# Design review of a nanobody against a DUF4296 protein

An aspartate stood out at this site, a negative charge on a largely helical surface lined with leucines and tyrosines. It belonged to the target, a DUF4296 domain-containing protein from Sphingobacteriaceae, whose sequence here may cover only one domain. All structures and outcomes below were predicted by computation, so they are plausible but have not been confirmed by measurement.

Target sequence: MKHIFILLLSIFMLTACRRHAAPEGILEEKQMVEVLTDLSVVDGYMATLLYSDTLRIQGKNYYATVYKNHNTSKAVFDKSMKYYSLQPVLLDSMYSKVSKRLEAKEKRLNKIYELEQRKKTLVK

Starting nanobody: QLQLVESGGGLVQAGGSLRLSCTASGSTRIMGWFRQGPGKEREFVAVIIIMLDRTYYVDSVKGRFTISRDNAKNTLYLQMNSLKSEDTAVYYCAALASYDDGTVYWGKGTRVTVSS

Backbone model:
């Protein structure tokens, strides 16, 4: 009896997740998180750059590279962002995942930087 | 297209505080503050990536300045504490609106003068 109830609950949870699949032409949640993470890396880089037309042109190339690397496009991303923006609880969850991915990247880079500085200090 | 309106500048004594405001006419995803002191080039002060609530500051203002946002009002703030004479500048609000390019929108600026 108990095992049957647990099995039925598990099946229900899996069915619920499958029924939340993104509509045609909309990035799935996982892919959207990955794209947003890489767009946010570009955003961090751009936030430190100068405010010229040359930098605007460079910015276009960086964002376009993100879309290309994820086999998507600005048009599909924009549709997806509009779709997820109407679901604030889900969108907050996705941005929380983006923030955790960015934090992990920063921790790895800081650790590499510290090890390189220690290596330089110990070398005579 | 995107309009940015700054306010809150003024004259203040060294050690004092000011809060700058910048209201955007539409959605933004990155907003920040830049400043241009007398005879100097425009320099980065602080930035916020809005949806991630991640902030970055130039080293000279860390611990003294705080950037924040009221999403309901589309308004960016810069709380400036422990002001120094070298903080004297015109402060400009800047914003990025979309993921399609690196176009930066600028406000007209608000003047901050720190006297000793």
């Amino acid at each position: 009896m108990k095992h049957i109830f647990i099995l039925l609950l598990s099946i229900f949870m899996l069915t619920a997740c499958r029924r939340h699949a993104a509509p045609e032409g909309i990035l799935e949640e996982k892919q959207m998180v990955e794209v947003l993470t890489d767009l946010s890396v570009v955003d961090g880089y751009m936030a430190t750059l100068l405010y010229s037309d040359t930098l605007r042109i460079q910015g276009k190339n960086y964002y376009a590279t993100v879309y290309k690397n994820h086999n998507t496009s600005k048009a599909v991303f924009d549709k997806s962002m509009k779709y997820y923006s109407l679901q604030p609880v889900l969108l907050d969850s996705m941005y929380s995942k983006v923030s955790k991915r960015l934090e992990a990247k920063e921790k790895r880079l800081n650790k590499i930087y510290e090890l390189e500085q220690r290596k330089k200090t110990l070398v005579k | 297209q995107l309009q940015l309106v700054e306010s809150g500048g003024g004259l203040v004594q060294a050690g004092g505080s000011l809060r700058l405001s910048c209201t955007a006419s539409g959605s933004t995803r990155i907003m920040g503050w830049f400043r241009q002191g007398p005879g100097k080039e425009r320099e980065f002060v602080a930035v916020i990536i809005i949806m991630l609530d991640r902030t970055y500051y130039v080293d000279s203002v860390k611990g003294r300045f705080t950037i924040s946002r009221d999403n309901a009002k589309n308004t960016l703030y810069l709380q400036m504490n422990s002001l120094k004479s070298e903080d004297t500048a015109v402060y400009y609000c800047a914003a990025l609106a979309s993921y399609d390019d690196g176009t930066v929108y600028w406000g007209k600026g608000t003047r901050v003068t720190v006297s000793s």

Residues are numbered sequentially along each chain, without an antibody numbering scheme. In the starting model, that aspartate, target D43, formed a salt bridge with binder R29 and lay against binder I30, both in CDR1. CDR2 ran along the target helix spanning Y95 to E106, while CDR3 reached target L39, K60, Y63, K74 and F77. The binder's framework also took part, with F34 and W106 resting on target Y51.

Each candidate carried one mutation and was compared with the current lead, which at first was the starting nanobody.

## The CDR loops across the target helices

With D101->F, in CDR3, the modelled interface deteriorated. The aspartate had rested against target K60, whereas the phenylalanine variant could not be placed on the target with confidence. A large neutral ring may be a poor substitute for an acid near the positive charges of target K60 and R56.

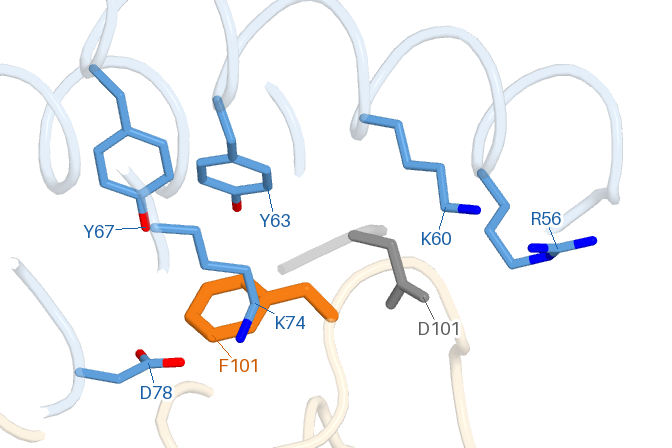
D101->F is overlaid on the earlier pose near target R56, K60, Y63 and K74, with the old side chain gray, the new one orange and target residues blue. These views use one predicted model apiece and draw its polar contacts as dashes; the text goes by what most predictions agree on, which may be fewer bonds.

L52->V, in CDR2, left computed binding about level and was not kept. Leucine had lain across target Y95, V98 and S99, while the shorter valine met L102, farther along the same helix. Binder Y99 also lost its backbone hydrogen bond to target Y67. The helix seemed to offer more than one resting place for an aliphatic side chain.

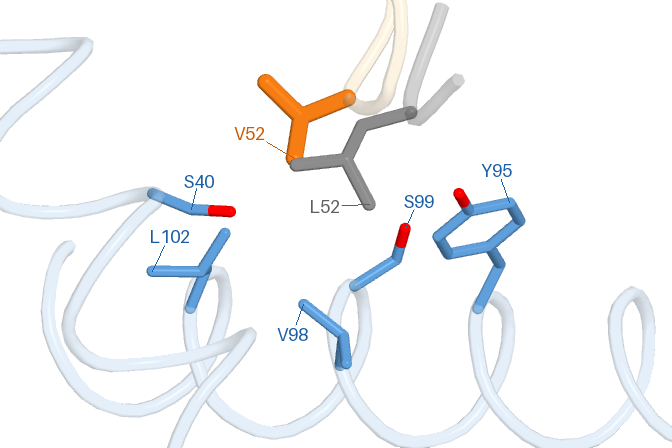
L52->V is shown with target S40, Y95, V98, S99 and L102.

The CDR1 candidate I30->N ranked worse. Isoleucine had pressed against target D43, and with asparagine there was no dependable model of the complex. Although an amide can donate a hydrogen bond to an aspartate, the result suggested that nonpolar bulk was more useful at this position.

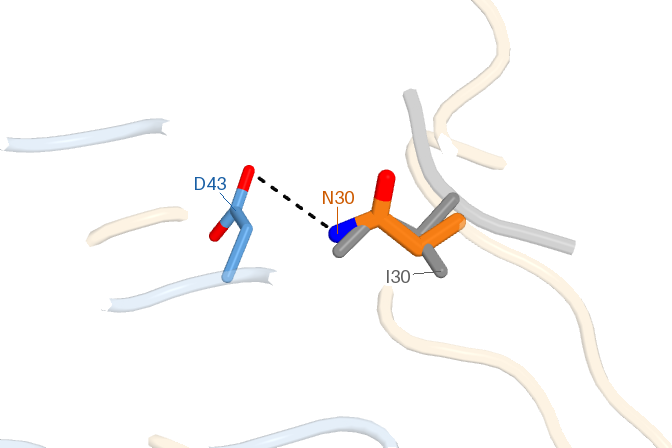
I30->N appears beside target D43.

R54->L made no appreciable difference to the ranking, so the current lead stood. This CDR2 arginine had leaned on target L102 and formed a salt bridge with E106, while leucine found no lasting partner. The salt bridge apparently contributed little overall, as can happen when water competes for both charges.

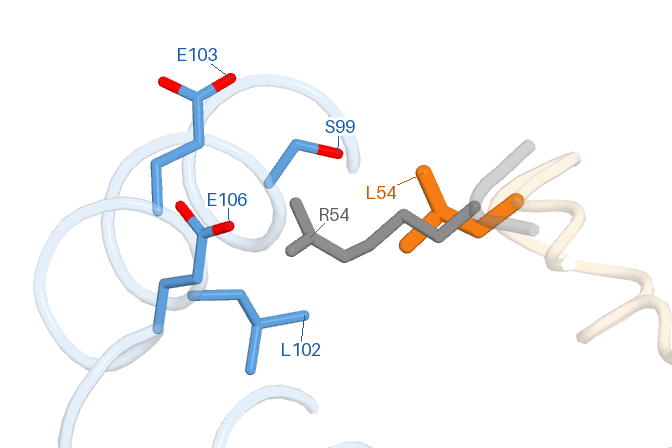
R54->L is drawn with target S99, L102, E103 and E106.

Back in CDR3, computed binding went down with D101->V. In place of the arrangement in which aspartate touched target K60, the prediction gave only an uncertain placement. Valine is much smaller than phenylalanine, so their shared outcome pointed to the loss of aspartate's charge or loop-shaping ability more than to crowding.

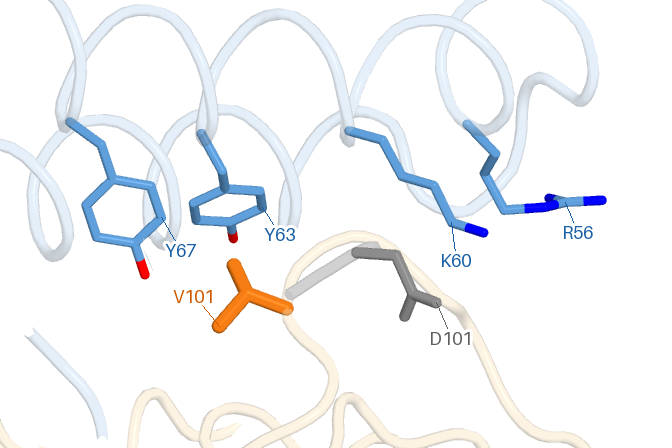
D101->V is shown among target R56, K60, Y63 and Y67.

The modelled interaction got weaker with Y56->L, just past CDR2. Tyrosine had made a hydrogen bond to target E106, which a leucine side chain cannot do, and the variant had no reliable pose. The hydroxyl may have mattered, although this mutation removed the aromatic ring as well.

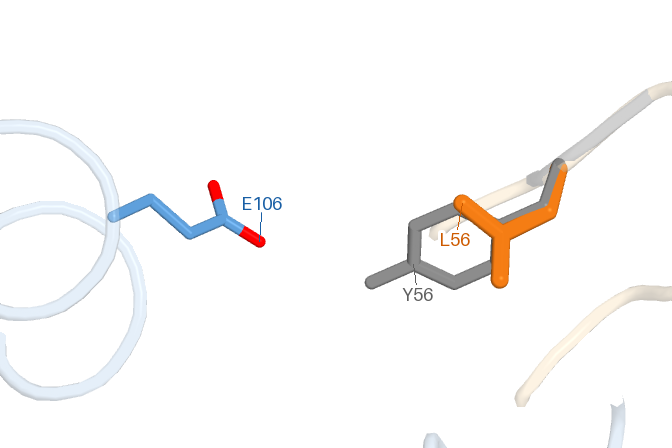
Y56->L is superimposed on the earlier pose beside target E106.

D100->P, in CDR3, was expected to hurt. Aspartate had sat against target K74, and with proline the binder's position became uncertain. Proline removes the negative charge, lacks a backbone NH and restricts the loop's shape, and any of these could have been responsible.

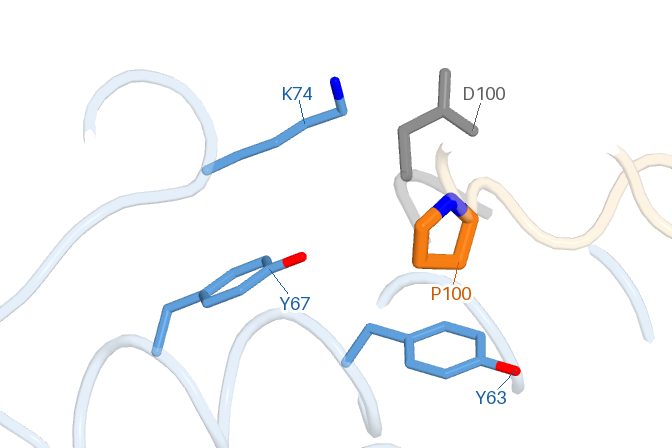
D100->P is laid onto the earlier pose with target Y63, Y67 and K74.

## The central helix and its flanks

V47->Y, at the framework edge of CDR2, ranked about the same and was set aside. Binder V47 had touched target A47, and tyrosine extended that contact to G44. These small target residues probably left room for a ring, but the extra coverage brought no evident benefit.

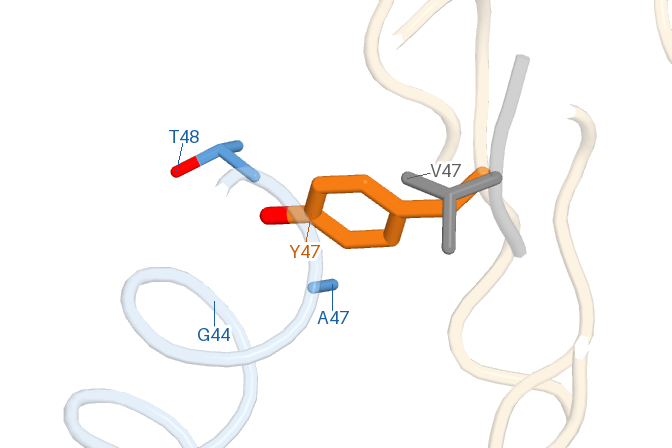
Binder V47->Y is shown with target G44, A47 and T48.

Computed binding held steady with R54->H, leaving the current lead in place. Histidine kept neither the contact with target L102 nor the salt bridge to E106. Elsewhere, binder R29 settled against target Y63 and binder I49 against target D43. Together with the leucine result, this suggested that the arginine was dispensable in the starting design.

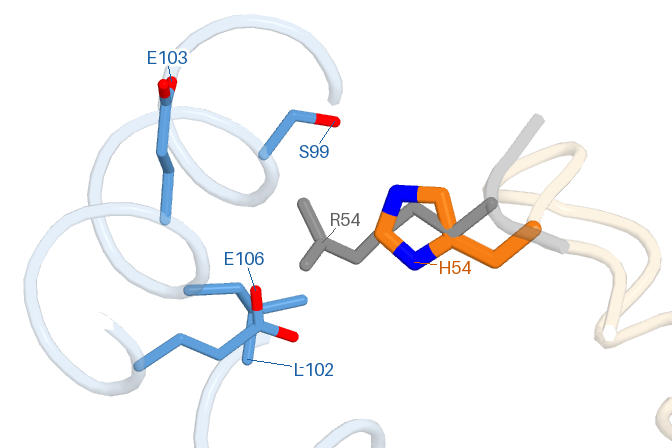
R54->H appears alongside target S99, L102, E103 and E106.

I30->L was expected neither to help nor to hurt, and it was not adopted. Leucine lay against target D43 as isoleucine had, although binder Y99 lost its backbone hydrogen bond to target Y67. Set beside the asparagine candidate, this implied that hydrophobic character counted for more here than the exact branching.

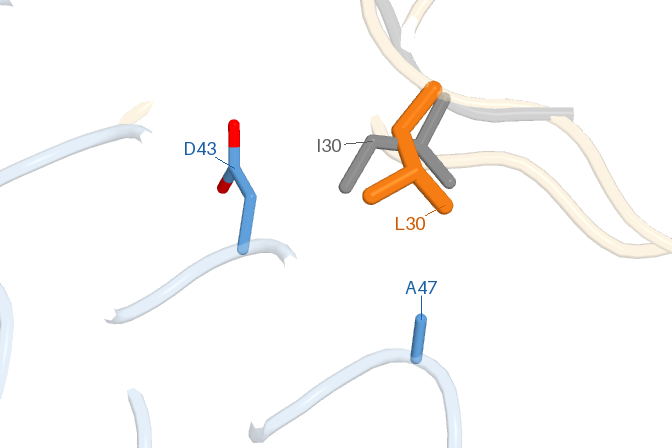
I30->L is drawn with target D43 and A47.

## The hydrophobic patches under CDR3 and CDR2

The ranking hardly moved with Y99->N, and the current lead was retained. Binder Y99 had nestled among target L39, Y63 and F77, with a backbone hydrogen bond to Y67, whereas asparagine only grazed K74. Meanwhile, binder R29 gained packing against target D43 and binder I30 reached target M46 and A47, as binder V47 lost touch with A47. Closer CDR1 contacts may have offset the missing ring.

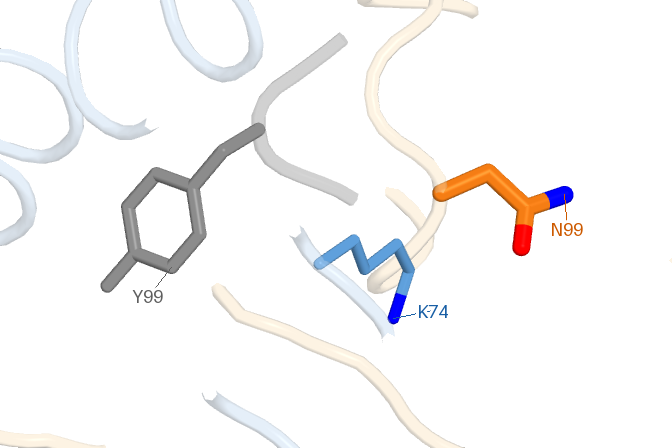
Y99->N is shown near target K74, with the old binder superimposed on the new pose.

In CDR2, L52->K made the modelled interaction weaker. Leucine had covered target Y95, V98 and S99, but the lysine variant yielded no trustworthy arrangement. Since valine had been tolerated, a likely explanation was the cost of bringing a charge onto a largely nonpolar patch.

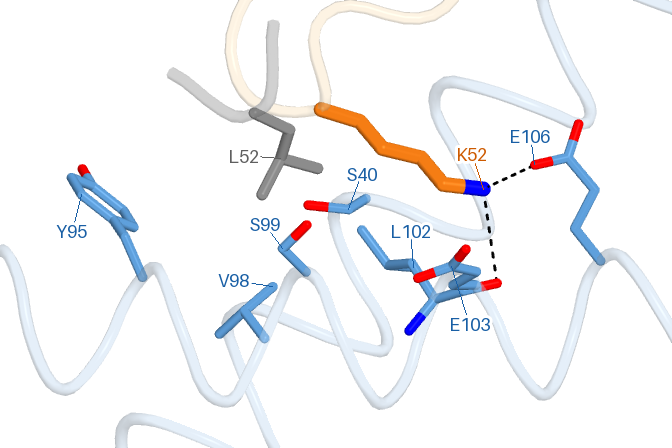
L52->K is shown with target residues including Y95, V98, S99 and L102.

Y99->V ranked level with the current lead and did not replace it. Valine gave up the tyrosine's contacts and merely brushed target K74, and the binder shifted. Binder R29 gained packing with target Y63, and binder I30 with target M46 and A47. Binder V47, M51 and D100 lost theirs with target A47, Y95 and K74, respectively. Again the interface seemed able to rearrange around a smaller residue, suggesting that the tyrosine contributed less than its contacts implied.

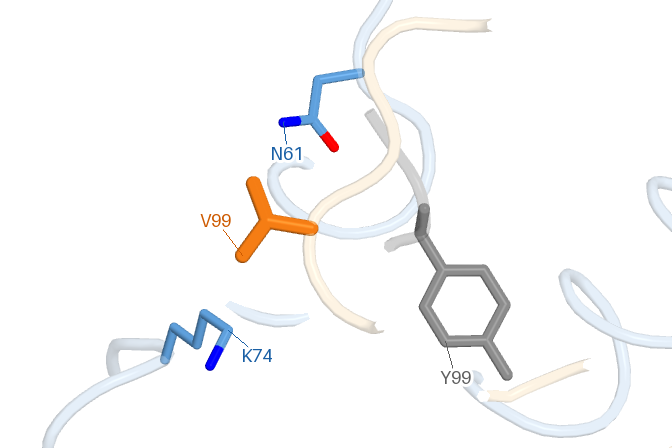
Y99->V appears with target N61 and K74, with the old binder laid onto the new pose.

## The loop backbones near target R56 and Y95

The modelled interface improved with G102->S, and this candidate became the current lead. The CDR3 glycine had only skimmed target M46, R56, G59, K60 and Y63, while serine made a backbone hydrogen bond to R56. Binder F34 and F44 also came to rest on target T48. Several contacts disappeared: the hydrogen bonds from binder R29 to target Y63 and from binder Y99 to target Y67, and the packing of binder D101 against target K60. Serine is less flexible than glycine and may have steadied the loop in a useful shape.

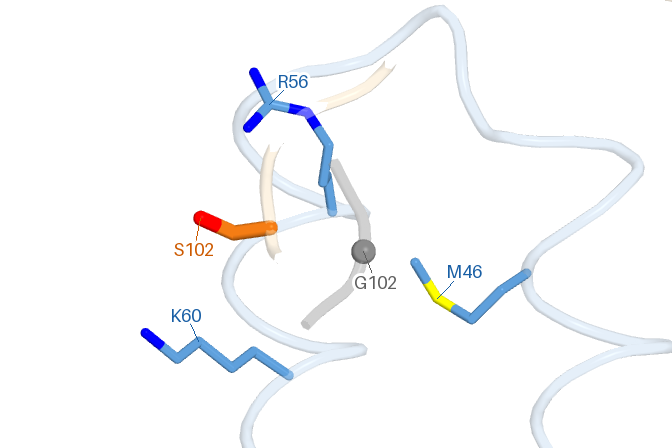
G102->S is drawn with target M46, R56 and K60.

M51->P, in CDR2, raised computed binding and was carried forward alongside S102. Proline lay against target Y95, just as methionine had. Binder I30 and I49 gained contact with target A47, and binder R29 recovered its hydrogen bond to target Y63. However, binder L52 parted from target V98, and binder R54 lost its salt bridge to target E106. Proline's ring suits an aromatic partner, and its rigidity may have helped seat the neighboring residues on the central helix.

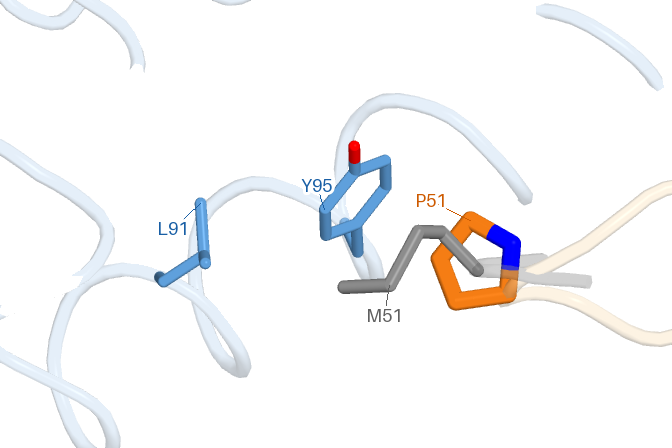
M51->P is shown beside target L91 and Y95.

## The CDR3 face of the interface

Y99->R ranked far better, and it joined P51 and S102 in the current lead. Tyrosine had contacted target L39, Y63 and F77. Arginine kept L39 and Y63 and added a salt bridge to target D43. Binder I30, L52 and L96 gained contacts with target M46, V98 and R56, respectively, while binder R29 lost its hydrogen bond to target Y63 and binder D100 its packing against target K74.

Arginine probably suited this spot because its long side chain could lie along nonpolar surfaces while delivering a positive charge to the aspartate. Asparagine and valine offered neither that reach nor that charge, which fitted their neutral outcomes, although both had been tried on the starting design.

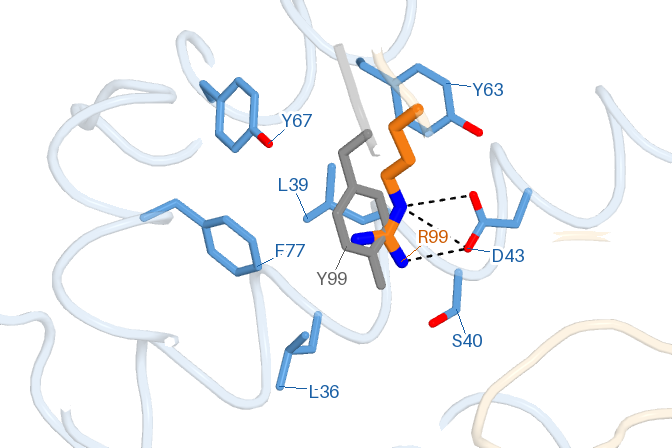
Y99->R is shown among target L39, S40, D43, Y63, Y67 and F77.

Computed binding fell sharply with D100->E, so the aspartate stayed. In the current lead, binder D100 made a backbone hydrogen bond to target K60 and a salt bridge with K74. Glutamate kept the salt bridge and lay against K74, but it lost the hydrogen bond and brought its charge close to target D78. Binder S102 also lost contact with target I57. The extra methylene may have pushed the acid into repulsion and disturbed the loop.

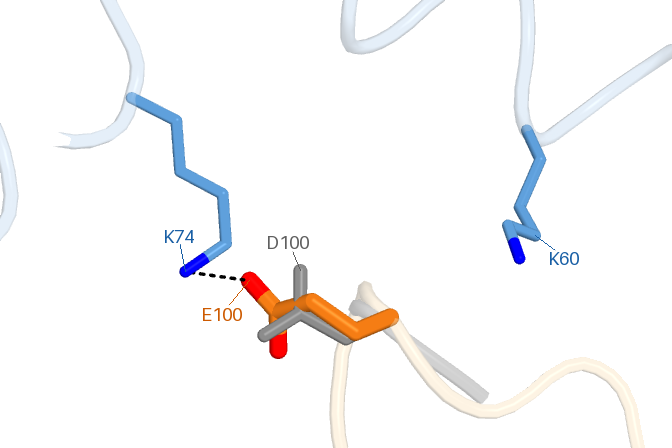
D100->E is drawn with target K60 and K74.

With V104->W, the modelled interface deteriorated greatly, and the mutation was dropped. Tryptophan touched the same target residues as valine, L50 and R56. Although binder D100 gained packing against target K74, binder L96 came away from target L50 and binder S102 from target I57. The large indole seemed to displace its neighbors without finding new partners of its own.

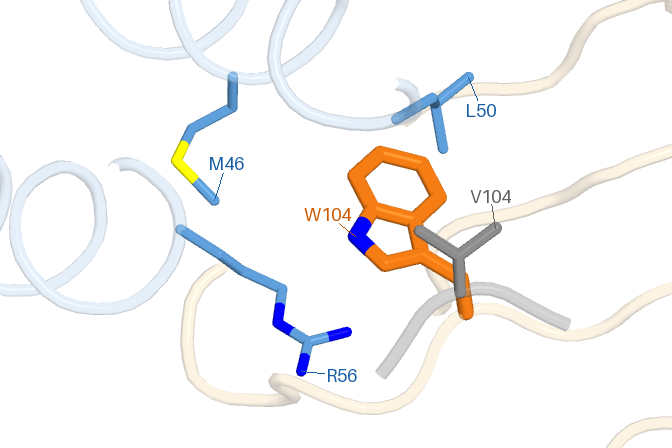
V104->W appears with target M46, L50 and R56.

L96->W made the modelled interaction much weaker and was not kept. Leucine had fitted against target L50 and R56, whereas tryptophan made only glancing contact with M46. Binder S102 again lost target I57, and binder D100 moved near the like charge of target D78. The ring was probably too large for the space, forcing CDR3 out of register.

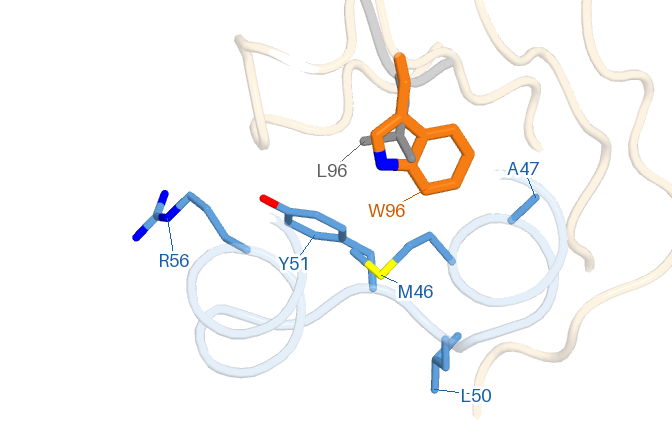
L96->W is shown with target M46, A47, L50, Y51 and R56.

## The whole interface

The best design overall was M51->P/Y99->R/G102->S. It ranked far better than the starting nanobody, and its interface was predicted with confidence.

Final nanobody: QLQLVESGGGLVQAGGSLRLSCTASGSTRIMGWFRQGPGKEREFVAVIIIPLDRTYYVDSVKGRFTISRDNAKNTLYLQMNSLKSEDTAVYYCAALASRDDSTVYWGKGTRVTVSS

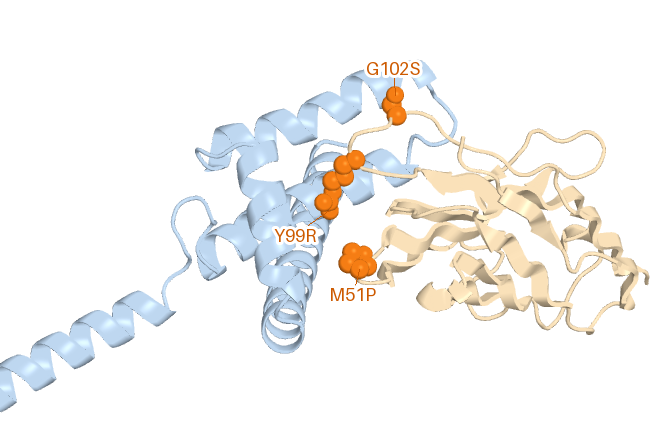
The whole final complex is shown with the target pale blue, the binder pale orange and the side chains that differ from the start as orange spheres.

Around target D43, the predictions favored a positive charge supported by nonpolar packing. Arginine at binder position 99 gave the largest gain, pairing with D43 while lying against target L39 and Y63. Binder I30 and I49 covered target D43 and A47, and position 30 accepted leucine but fared worse with asparagine. Farther along, binder F34, R42 and W106 gathered around target Y51, although these framework residues were never varied.

In the rest of CDR3, the predictions favored a close fit of modestly sized side chains: aliphatic L96 and V104 over target L50 and R56, S102 beside target R56 and I57, and aspartates at binder positions 100 and 101. They argued against tryptophan at 96 or 104, glutamate or proline at 100, and phenylalanine or valine at 101. Binder D101 had no steady target contact in the final model, so contacts alone did not explain that preference.

Along the helix facing CDR2, the predictions favored proline at binder position 51 against target Y95, an aliphatic residue at 52, and tyrosine at 56 to hydrogen-bond with target E106. Binder positions 47 and 54 tolerated the replacements tried, even though the salt bridge from R54 to target E106 appeared in both the starting and final models. The changes to avoid on this side, by the same predictions, were lysine at 52 and leucine at 56.